# Substitutions in a nanobody against an archaeal protein adenylyltransferase

The target is a protein adenylyltransferase from Archaea.

Target sequence: MSTLEDLDKSKIINLLKTNKDKLKKYYVKQIGIFGSFSRGESTSKSDIDLLIEFEDGKKDYDNYIEVIFFLEKILQRDVDVVTFEALSPYMKSKIIEETHFEKF

Starting nanobody, numbered sequentially along the chain: QVQLQESGGGLVQAGGSLRLSCAASGSISGILPMGWYRQAPGKEREFVAAIYRSGNLKYRDSVKGRFTISRDNAKNTVYLQMNSLKPEDTAVYYCAAGSETGGRYRRYWGQGTQVTVSS

Computed backbone of the complex, before any changes:
């Protein structure tokens, strides 16, 4: 319980950077961190809100699910994932305003 | 929107077997990889097994060959057959499901069922 108890935005960013090569193999173009972790409002019970963009034409169901399982494994937390293509215009502007992006 | 109910836990001697069940109800459209996690006292929750919608299976290395995950699509139920049980398998077992709708993936959890393996 104690090793990831103090998870914050900086630690998430570092874990994503450390696993960059694996994420590239899954055709992940970038990952955005939004929600409570981006706003500094996270708790020990908070899910990690992630926005994922895949390389054009490279998303499929098995790859998408494998990326989610991989992220949950390295972050040791449930993730709440939205793809960039699924954002409504309203939510896109609202989410992007608060999102930190890591590109691969 | 998705409710998960586990059953089948209990007390069993080492070397024995148990079969866990997890029934899903509610808004079950979309992709539903379903699976099992477990948590022993004082330890982090850990992955045990999952079955993808495609039928592909995934197991934690320590249970591979002893545990089998399966699915009854007609009942929206997933099973974990646990054979050759060891005291180290003692934990609360949680059913988990993923649901993807409109590009949004969310995780749902059951209440847990206790498995106790005595020597």
């Amino acid at each position: 319980m104690s090793t990831l108890e103090d998870l914050d935005k900086s630690k998430i960013i570092n874990l994503l950077k450390t696993n960059k090569d694996k994420l590239k193999k899954y055709y992940v173009k970038q990952i955005g961190i939004f929600g409570s972790f981006s706003r500094g409002e996270s708790t020990s019970k908070s899910d990690i809100d992630l926005l994922i963009e895949f390389e054009d034409g490279k998303k499929d169901y098995d790859n998408y699910i494998e990326v989610i399982f991989f992220l949950e494994k390295i972050l040791q937390r449930d993730v709440d994932v939205v793809t960039f293509e699924a954002l409504s215009p309203y939510m896109k502007s609202k989410i992007i305003e608060e999102t930190h992006f890591e590109k691969f | 929107q998705v409710q998960l109910q586990e059953s089948g836990g209990g007390l069993v001697q080492a070397g024995g077997s148990l079969r866990l069940s997890c029934a899903a109800s509610g808004s079950i459209s979309g992709i539903l990889p379903m699976g099992w996690y477990r948590q022993a006292p004082g330890k982090e929750r850990e992955f045990v097994a999952a079955i993808y919608r495609s039928g592909n299976l995934k197991y934690r290395d320590s249970v591979k060959g002893r545990f089998t995950i399966s699915r009854d699509n007609a009942k929206n139920t997933v099973y974990l057959q646990m054979n050759s049980l060891k005291p180290e398998d003692t934990a609360v077992y949680y059913c988990a499901a993923g649901s993807e709708t409109g590009g949004r993936y969310r995780r749902y959890w059951g209440q847990g069922t206790q498995v106790t393996v005595s020597s």

All structures and binding changes here are computed predictions, not measurements.

## Step 1: R104K

R104, in the binder's CDR3, forms a salt bridge with target D80 and rests against V82. If R104K is made, the binder is predicted to bind worse, so the starting design remains the incumbent. The variant cannot be placed reliably on the target. Lysine keeps the charge, which suggests that arginine's reach or flat guanidinium group matters here.

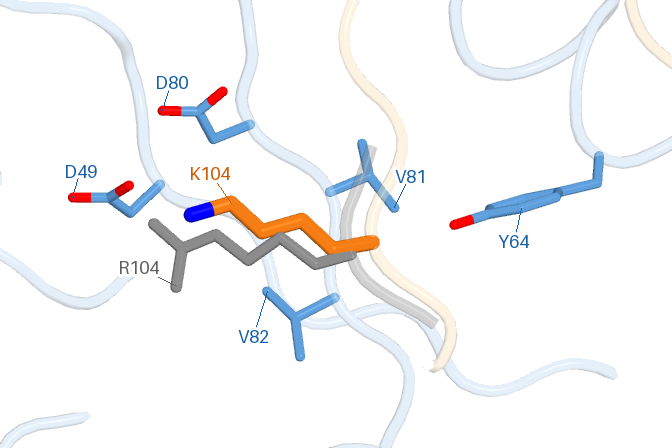
R104K near target D80, V81 and V82, with the old side chain gray, the new one orange and target residues blue. In every panel, a dashed line is a polar contact in that particular model; a bond that most other predictions lack is treated as absent in the text.

## Step 2: G103L, Y105R, R106E

In CDR3, the G103 backbone hydrogen-bonds to target Y64 and T83. Binder Y105 lies against target Y64, I65 and I68 and pairs backbones with V81, while the binder's R106 has no steady partner. Versus the incumbent, this variant is predicted to be the weaker binder. No dependable complex emerges, perhaps because the backbone pairing is disturbed, though no single substitution can be blamed.

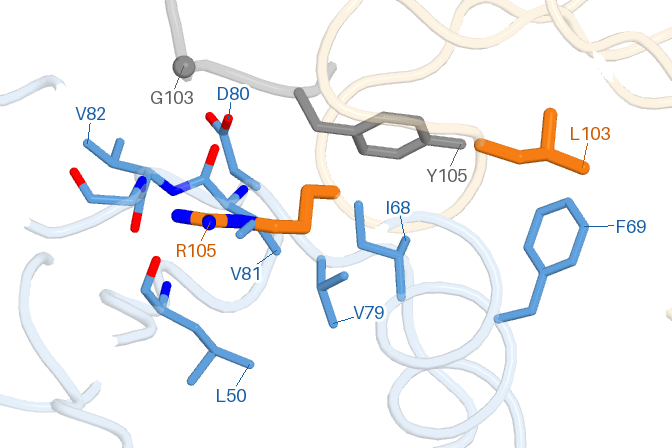
Y105R and G103L laid onto the earlier design's pose, with target I68, V81 and T83.

## Step 3: I28T, G102S, R106K

Binder I28 in CDR1 and R106 in CDR3 make no steady contact, and G102 only grazes target A86. With these three substitutions, predicted binding gets better, and the variant becomes the incumbent.

T28 still has no partner, S102 still grazes target A86, and K106 now brushes target D80. Elsewhere, target Y64 gains packing from binder L32 and a hydrogen bond from binder E100. The loops may be settling more favorably, but the credit belongs to the set.

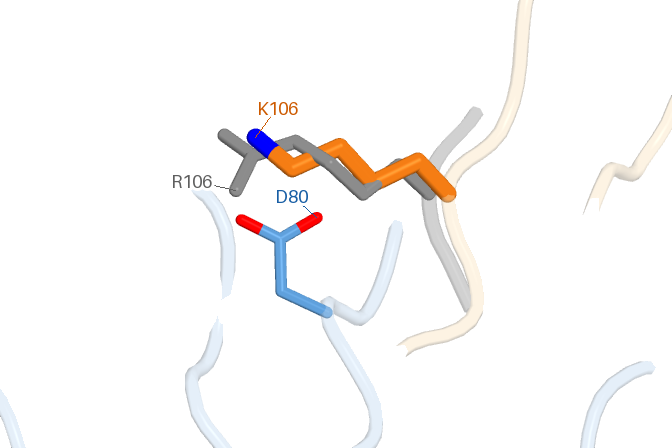
R106K beside target D80.

## Step 4: R53L

R53, in the binder's CDR2, makes only glancing contact with target Y61. The predicted effect of R53L on affinity is strongly detrimental. The variant has no well-defined binding mode, and so slight a contact does not explain so large a loss.

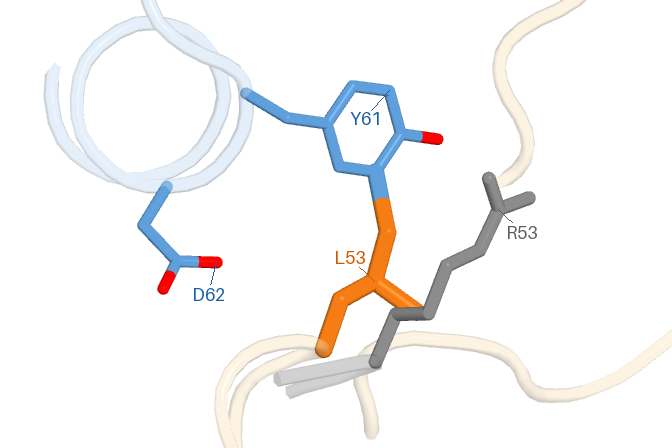
R53L with target Y61 and D62.

## Step 5: E100D

E100, in CDR3, forms a salt bridge with target K59 and both packs against and hydrogen-bonds to Y64. For this binder, E100D is predicted to help binding, and it is carried forward.

D100 keeps both interactions with target Y64 but gives up the salt bridge, and binder Y105 loses its contact with target I65. Those losses do not explain a gain, though the shorter side chain may hold target Y64 at less cost in flexibility.

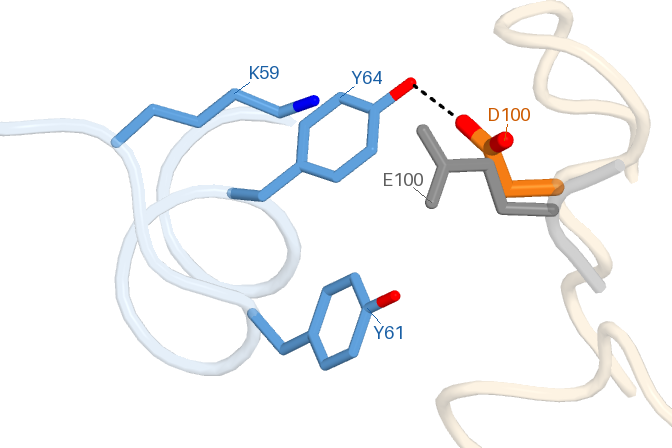
E100D with target K59, Y61 and Y64.

## Step 6: A50P, Y105N

Binder A50, in CDR2, sits against target F69, while Y105 touches target I68 and pairs with the V81 backbone. The variant shows greatly reduced binding in the prediction. Its placement is uncertain. Proline could distort the binder's strand, and asparagine offers little to a hydrophobic surface, so either might be responsible.

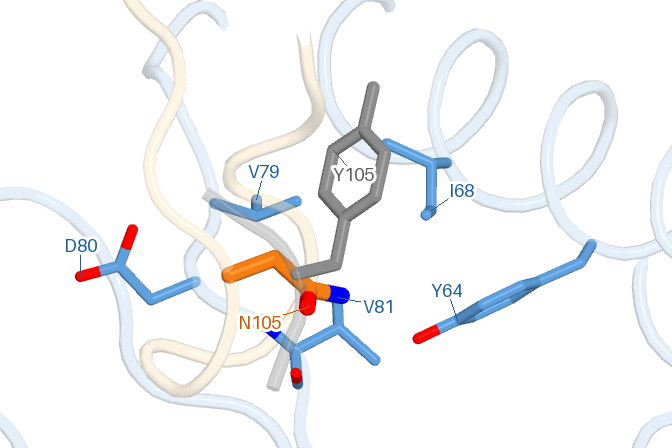
Y105N laid onto the earlier design's pose, with target Y64, I68 and V81.

## Step 7: Y52Q, S54R, D100L

Y52, in CDR2, lies along the target helix over D62, I65, E66 and F69, hydrogen-bonding to E66. Binder S54 and D100 hydrogen-bond to target D62 and Y64, respectively. If these substitutions are made, the binder is expected to bind far worse. No convincing pose remains, plausibly because ring packing and polar anchors are removed together.

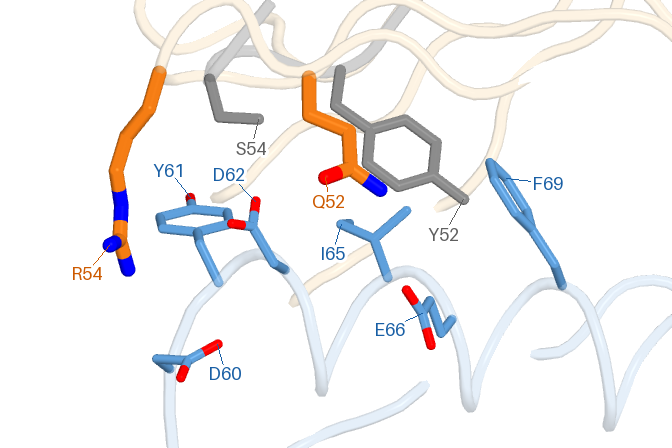
Y52Q and S54R with target D62, I65, E66 and F69.

## Step 8: D100E, K106R

Both substitutions restore starting residues. Binder D100 holds target Y64, and K106 by now forms a salt bridge with target D80. Versus the incumbent, the variant is predicted to be much the weaker binder. It finds no reliable orientation. Longer side chains may fit this version of the binder poorly, but both charges are preserved and the contacts leave the size of the drop unexplained.

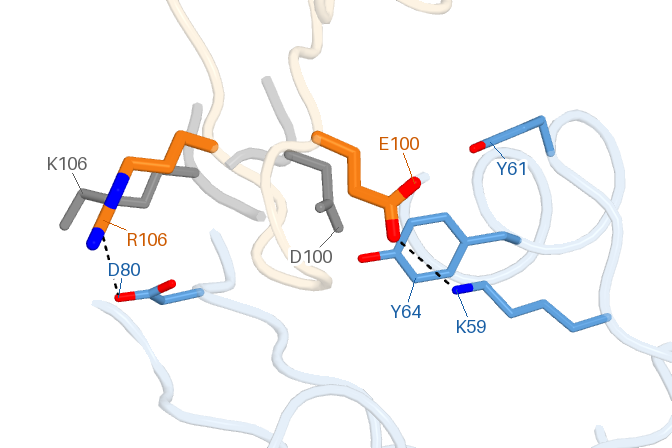
D100E and K106R with target K59, Y61, Y64 and D80.

## Step 9: Y52V, G103I, Y105I

Binder Y52 covers the target helix, while G103 and Y105 pair with the target strand at T83 and V81. When all three become beta-branched residues, modelled binding gets much worse. The complex is poorly defined. Hydrophobicity alone seems insufficient: these side chains lack tyrosine's broad face and glycine's backbone freedom.

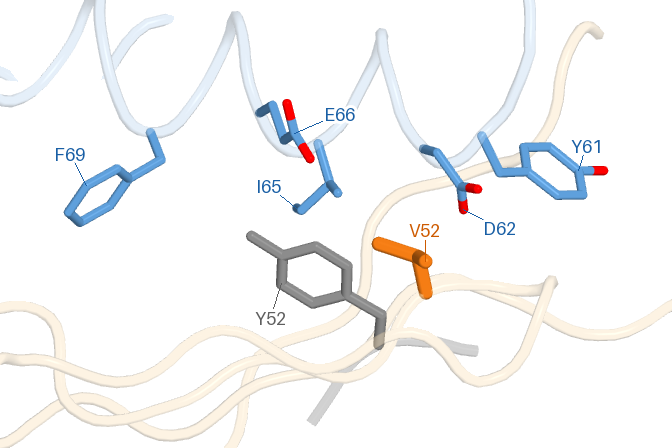
Y52V with target D62, I65, E66 and F69.

## Step 10: D100W, G103L, R107N

In CDR3, D100 bonds to target Y64 and G103 to target T83, while R107 forms a salt bridge with target E72 and leans on D78. The computed effect on affinity is severely detrimental. There is no trustworthy pose to inspect, but added bulk at 100 and 103 and the lost charge at 107 are all plausible causes.

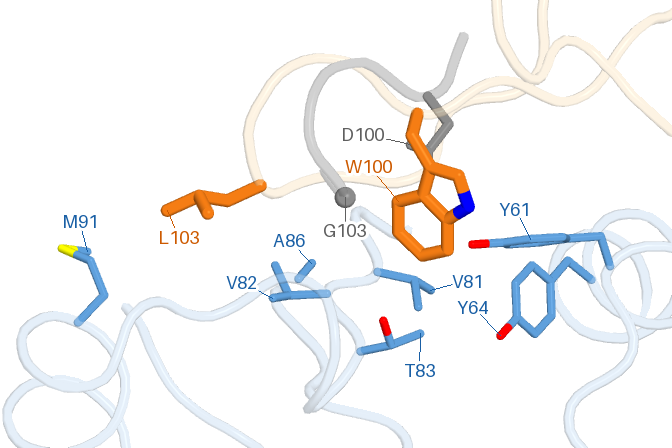
G103L and D100W with target Y61, Y64 and T83.

## Step 11: Y52W, K58F

Binder Y52 and K58, both in CDR2, touch target F69 and engage E66, by a hydrogen bond and a salt bridge respectively. For this binder, the pair is predicted to hinder binding greatly.

W52 still covers target D62, I65 and E66 but loses F69 and the hydrogen bond. Binder F58 makes no steady contact. Stripping these partners from target E66 and F69 probably accounts for the loss, though each substitution's share is unknown.

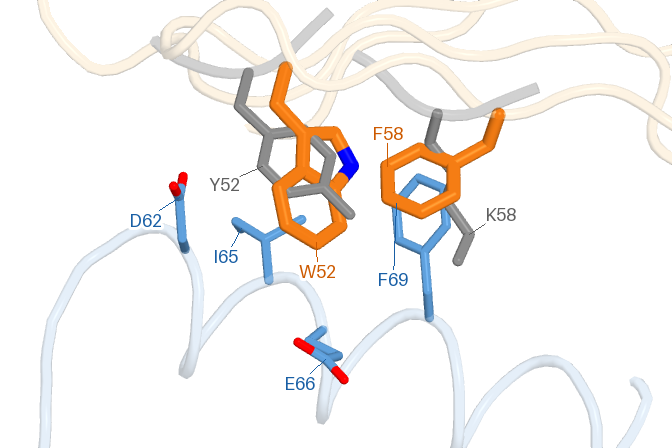
Y52W and K58F with target D62, I65, E66 and F69.

## Step 12: P33V, D100E, K106R

P33, in CDR1, rests on target I65 and F69, while binder D100 and K106 engage target Y64 and D80. The variant shows essentially unchanged predicted binding, and the incumbent stays.

V33 keeps proline's contacts, E100 bonds to target K59, Y61 and Y64, and R106 retains the bridge to target D80. Binder Y105 gains packing on target Y64 and I65, but G103 loses its backbone bond to target T83. Only P33V separates this variant from that of step 8, so valine appears to offset the other two substitutions, whose cost evidently depends on context.

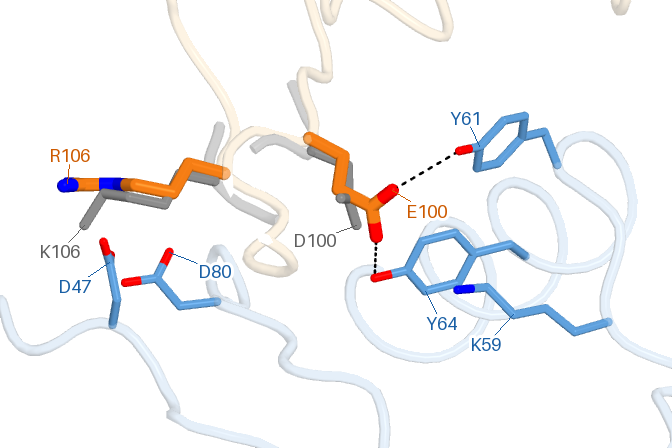
D100E and K106R with target K59, Y61, Y64 and D80.

## Step 13: Y52F

Binder Y52 packs along the target helix and hydrogen-bonds to E66. If Y52F is made, the binder is predicted to bind about equally well, and the incumbent keeps its tyrosine. F52 loses the hydrogen bond but still covers target D62, I65, E66 and F69, suggesting that the ring does most of the work.

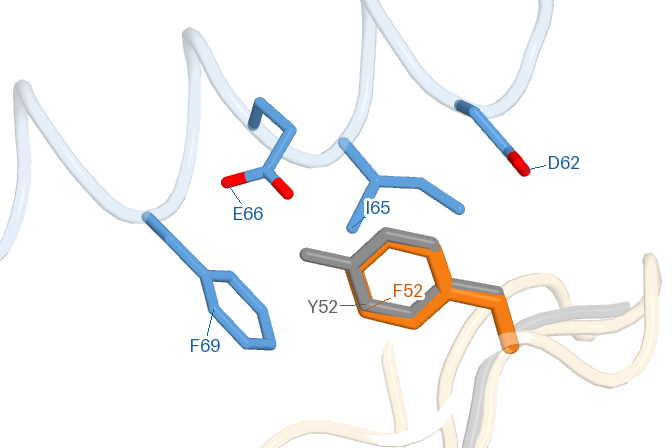
Y52F with target D62, I65, E66 and F69.

## Step 14: S102Y, G103E, Y105L

Binder S102 skims target A86, and G103 and Y105 pair with the target strand, Y105 also touching target I68. Versus the incumbent, this variant is expected to be by far the weaker binder. It cannot be positioned with confidence. Larger residues at 102 and 103 may reshape the loop just as the ring at 105 is lost.

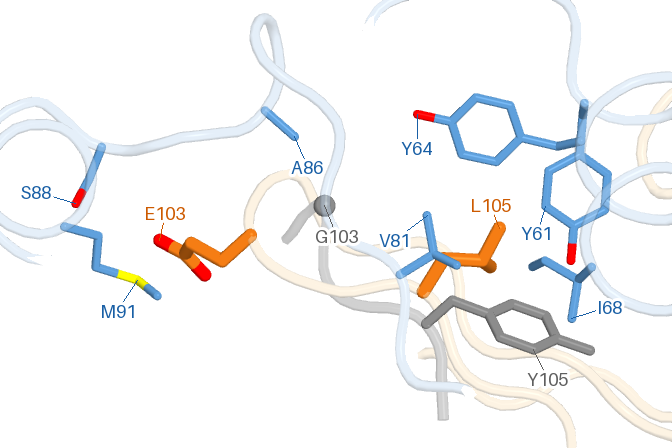
Y105L and G103E with target Y64, I68, V81 and A86.

## Step 15: Y52R, D100F, G103Y

Binder Y52 and D100 hold the target helix, and G103 bonds to the backbone of target T83. With these replacements, predicted binding gets much worse. No clear binding mode survives. Arginine may be a poor stand-in for the ring at 52 despite the nearby acids, and two new aromatics could crowd CDR3.

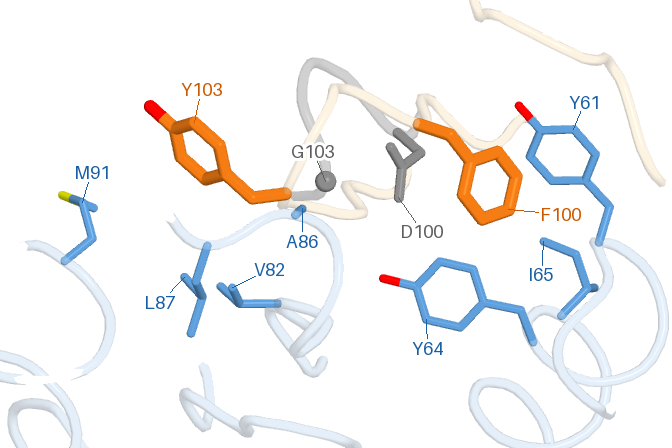
G103Y and D100F with target Y61, Y64, V82 and A86.

## Step 16: G103E, R104H, Y105H

This CDR3 stretch runs along the target strand, with backbone bonds to T83 and V81 flanking the salt bridge from binder R104 to target D80. The expected effect on affinity is strongly detrimental. The modelled complex is unreliable, probably because the whole strand-pairing segment changes shape and charge at once.

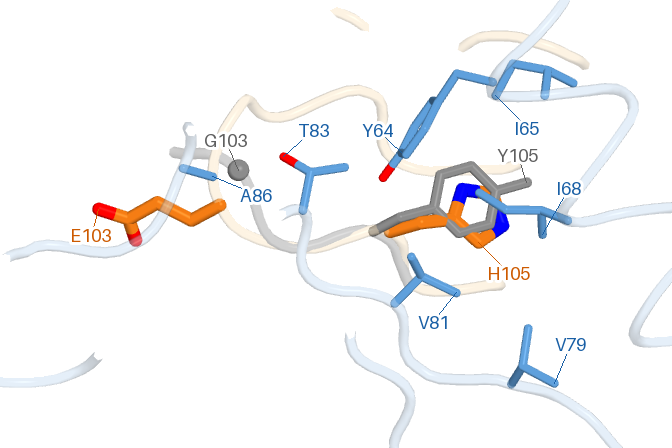
Y105H and G103E with target Y64, I68, V81 and T83.

## Step 17: Y105F

Binder Y105 sets its ring against target I68 and its backbone against V81. For this binder, removing the hydroxyl is predicted to hinder binding severely.

F105 keeps both contacts and adds target I65, but binder D100 loses its hydrogen bond to target Y64. The hydroxyl has no steady hydrogen bond to the target itself, so it may help organize CDR3 instead. The same chemical change is tolerated at binder position 52, so a conservative swap has to be judged site by site.

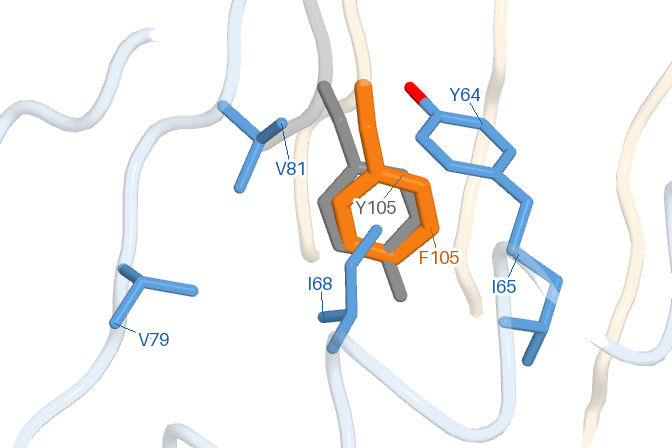
Y105F with target Y64, I65, I68 and V81.

## Step 18: L32F, R104H, R107S

L32, in CDR1, nestles against target Y61, Y64 and I65. Binder R104 and R107 form salt bridges with target D80 and E72. The variant shows sharply reduced computed binding. Its pose is unresolved. Losing two positive charges opposite an acidic surface is a likely cause, although phenylalanine could also crowd the helix.

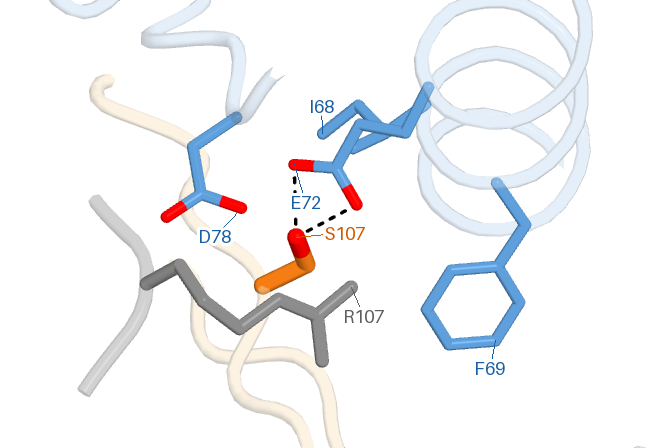
R107S with target I68, F69, E72 and D78.

## Step 19: P33Y, R107K

Binder P33 contacts target I65 and F69, while R107 bridges to target E72 and rests against D78. If both substitutions are made, the binder is predicted to bind better, and this variant becomes the incumbent.

Y33 meets the same residues as proline, K107 forms salt bridges with both target E72 and D78, and the binder's G103 backbone gains a further hydrogen bond to target T83. A broader packing surface and better charge pairing could each contribute, but neither substitution is tested alone.

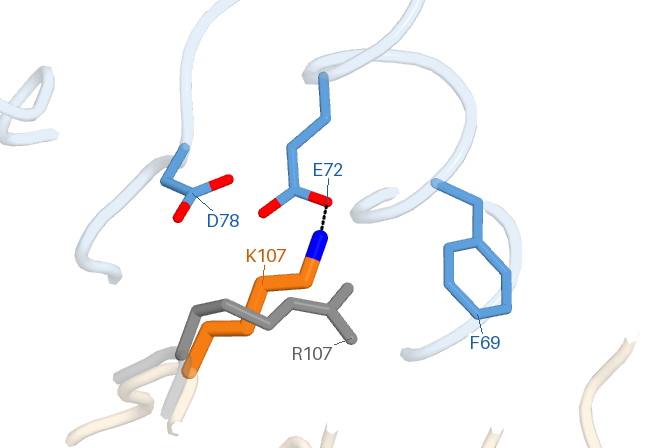
R107K with target F69, E72 and D78.

## The resulting design

The best design overall is that of step 19. It carries I28T, P33Y, E100D, G102S, R106K and R107K, has a confidently modelled interface, and is predicted to bind far better than the start.

Final sequence: QVQLQESGGGLVQAGGSLRLSCAASGSTSGILYMGWYRQAPGKEREFVAAIYRSGNLKYRDSVKGRFTISRDNAKNTVYLQMNSLKPEDTAVYYCAAGSDTSGRYKKYWGQGTQVTVSS

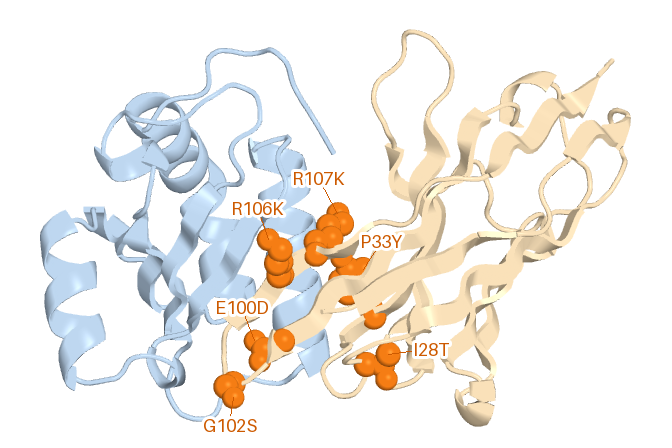
The final complex, with the target pale blue, the binder pale orange and side chains that differ from the start as orange spheres.

## What this target wants from a binder

The predictions favor hydrophobic cover for the target helix at Y61, Y64, I65 and F69, supplied by binder L32, Y33, F47, A50 and Y52. Position 52 accepts tyrosine or phenylalanine, and proline, valine and tyrosine all pack at 33. Polar binder residues edge this patch: S54 and N56 bond to target D62, K58 pairs with target E66, and D100, favored over glutamate, bonds to target Y64.

Along the target strand, they favor CDR3 backbone pairing with V81 and T83, using glycine at binder position 103 and tyrosine, hydroxyl included, at 105. The neighboring target acids suit positive side chains, with binder K107 reaching both E72 and D78.

They disfavor R53L, R104K and Y105F, each costly alone, even though neither arginine is among the final design's steady contacts. Larger residues at 103, bulky hydrophobes at 100 and loss of charge at 58 or 107 also look best avoided, with the caution that each appears only alongside other substitutions.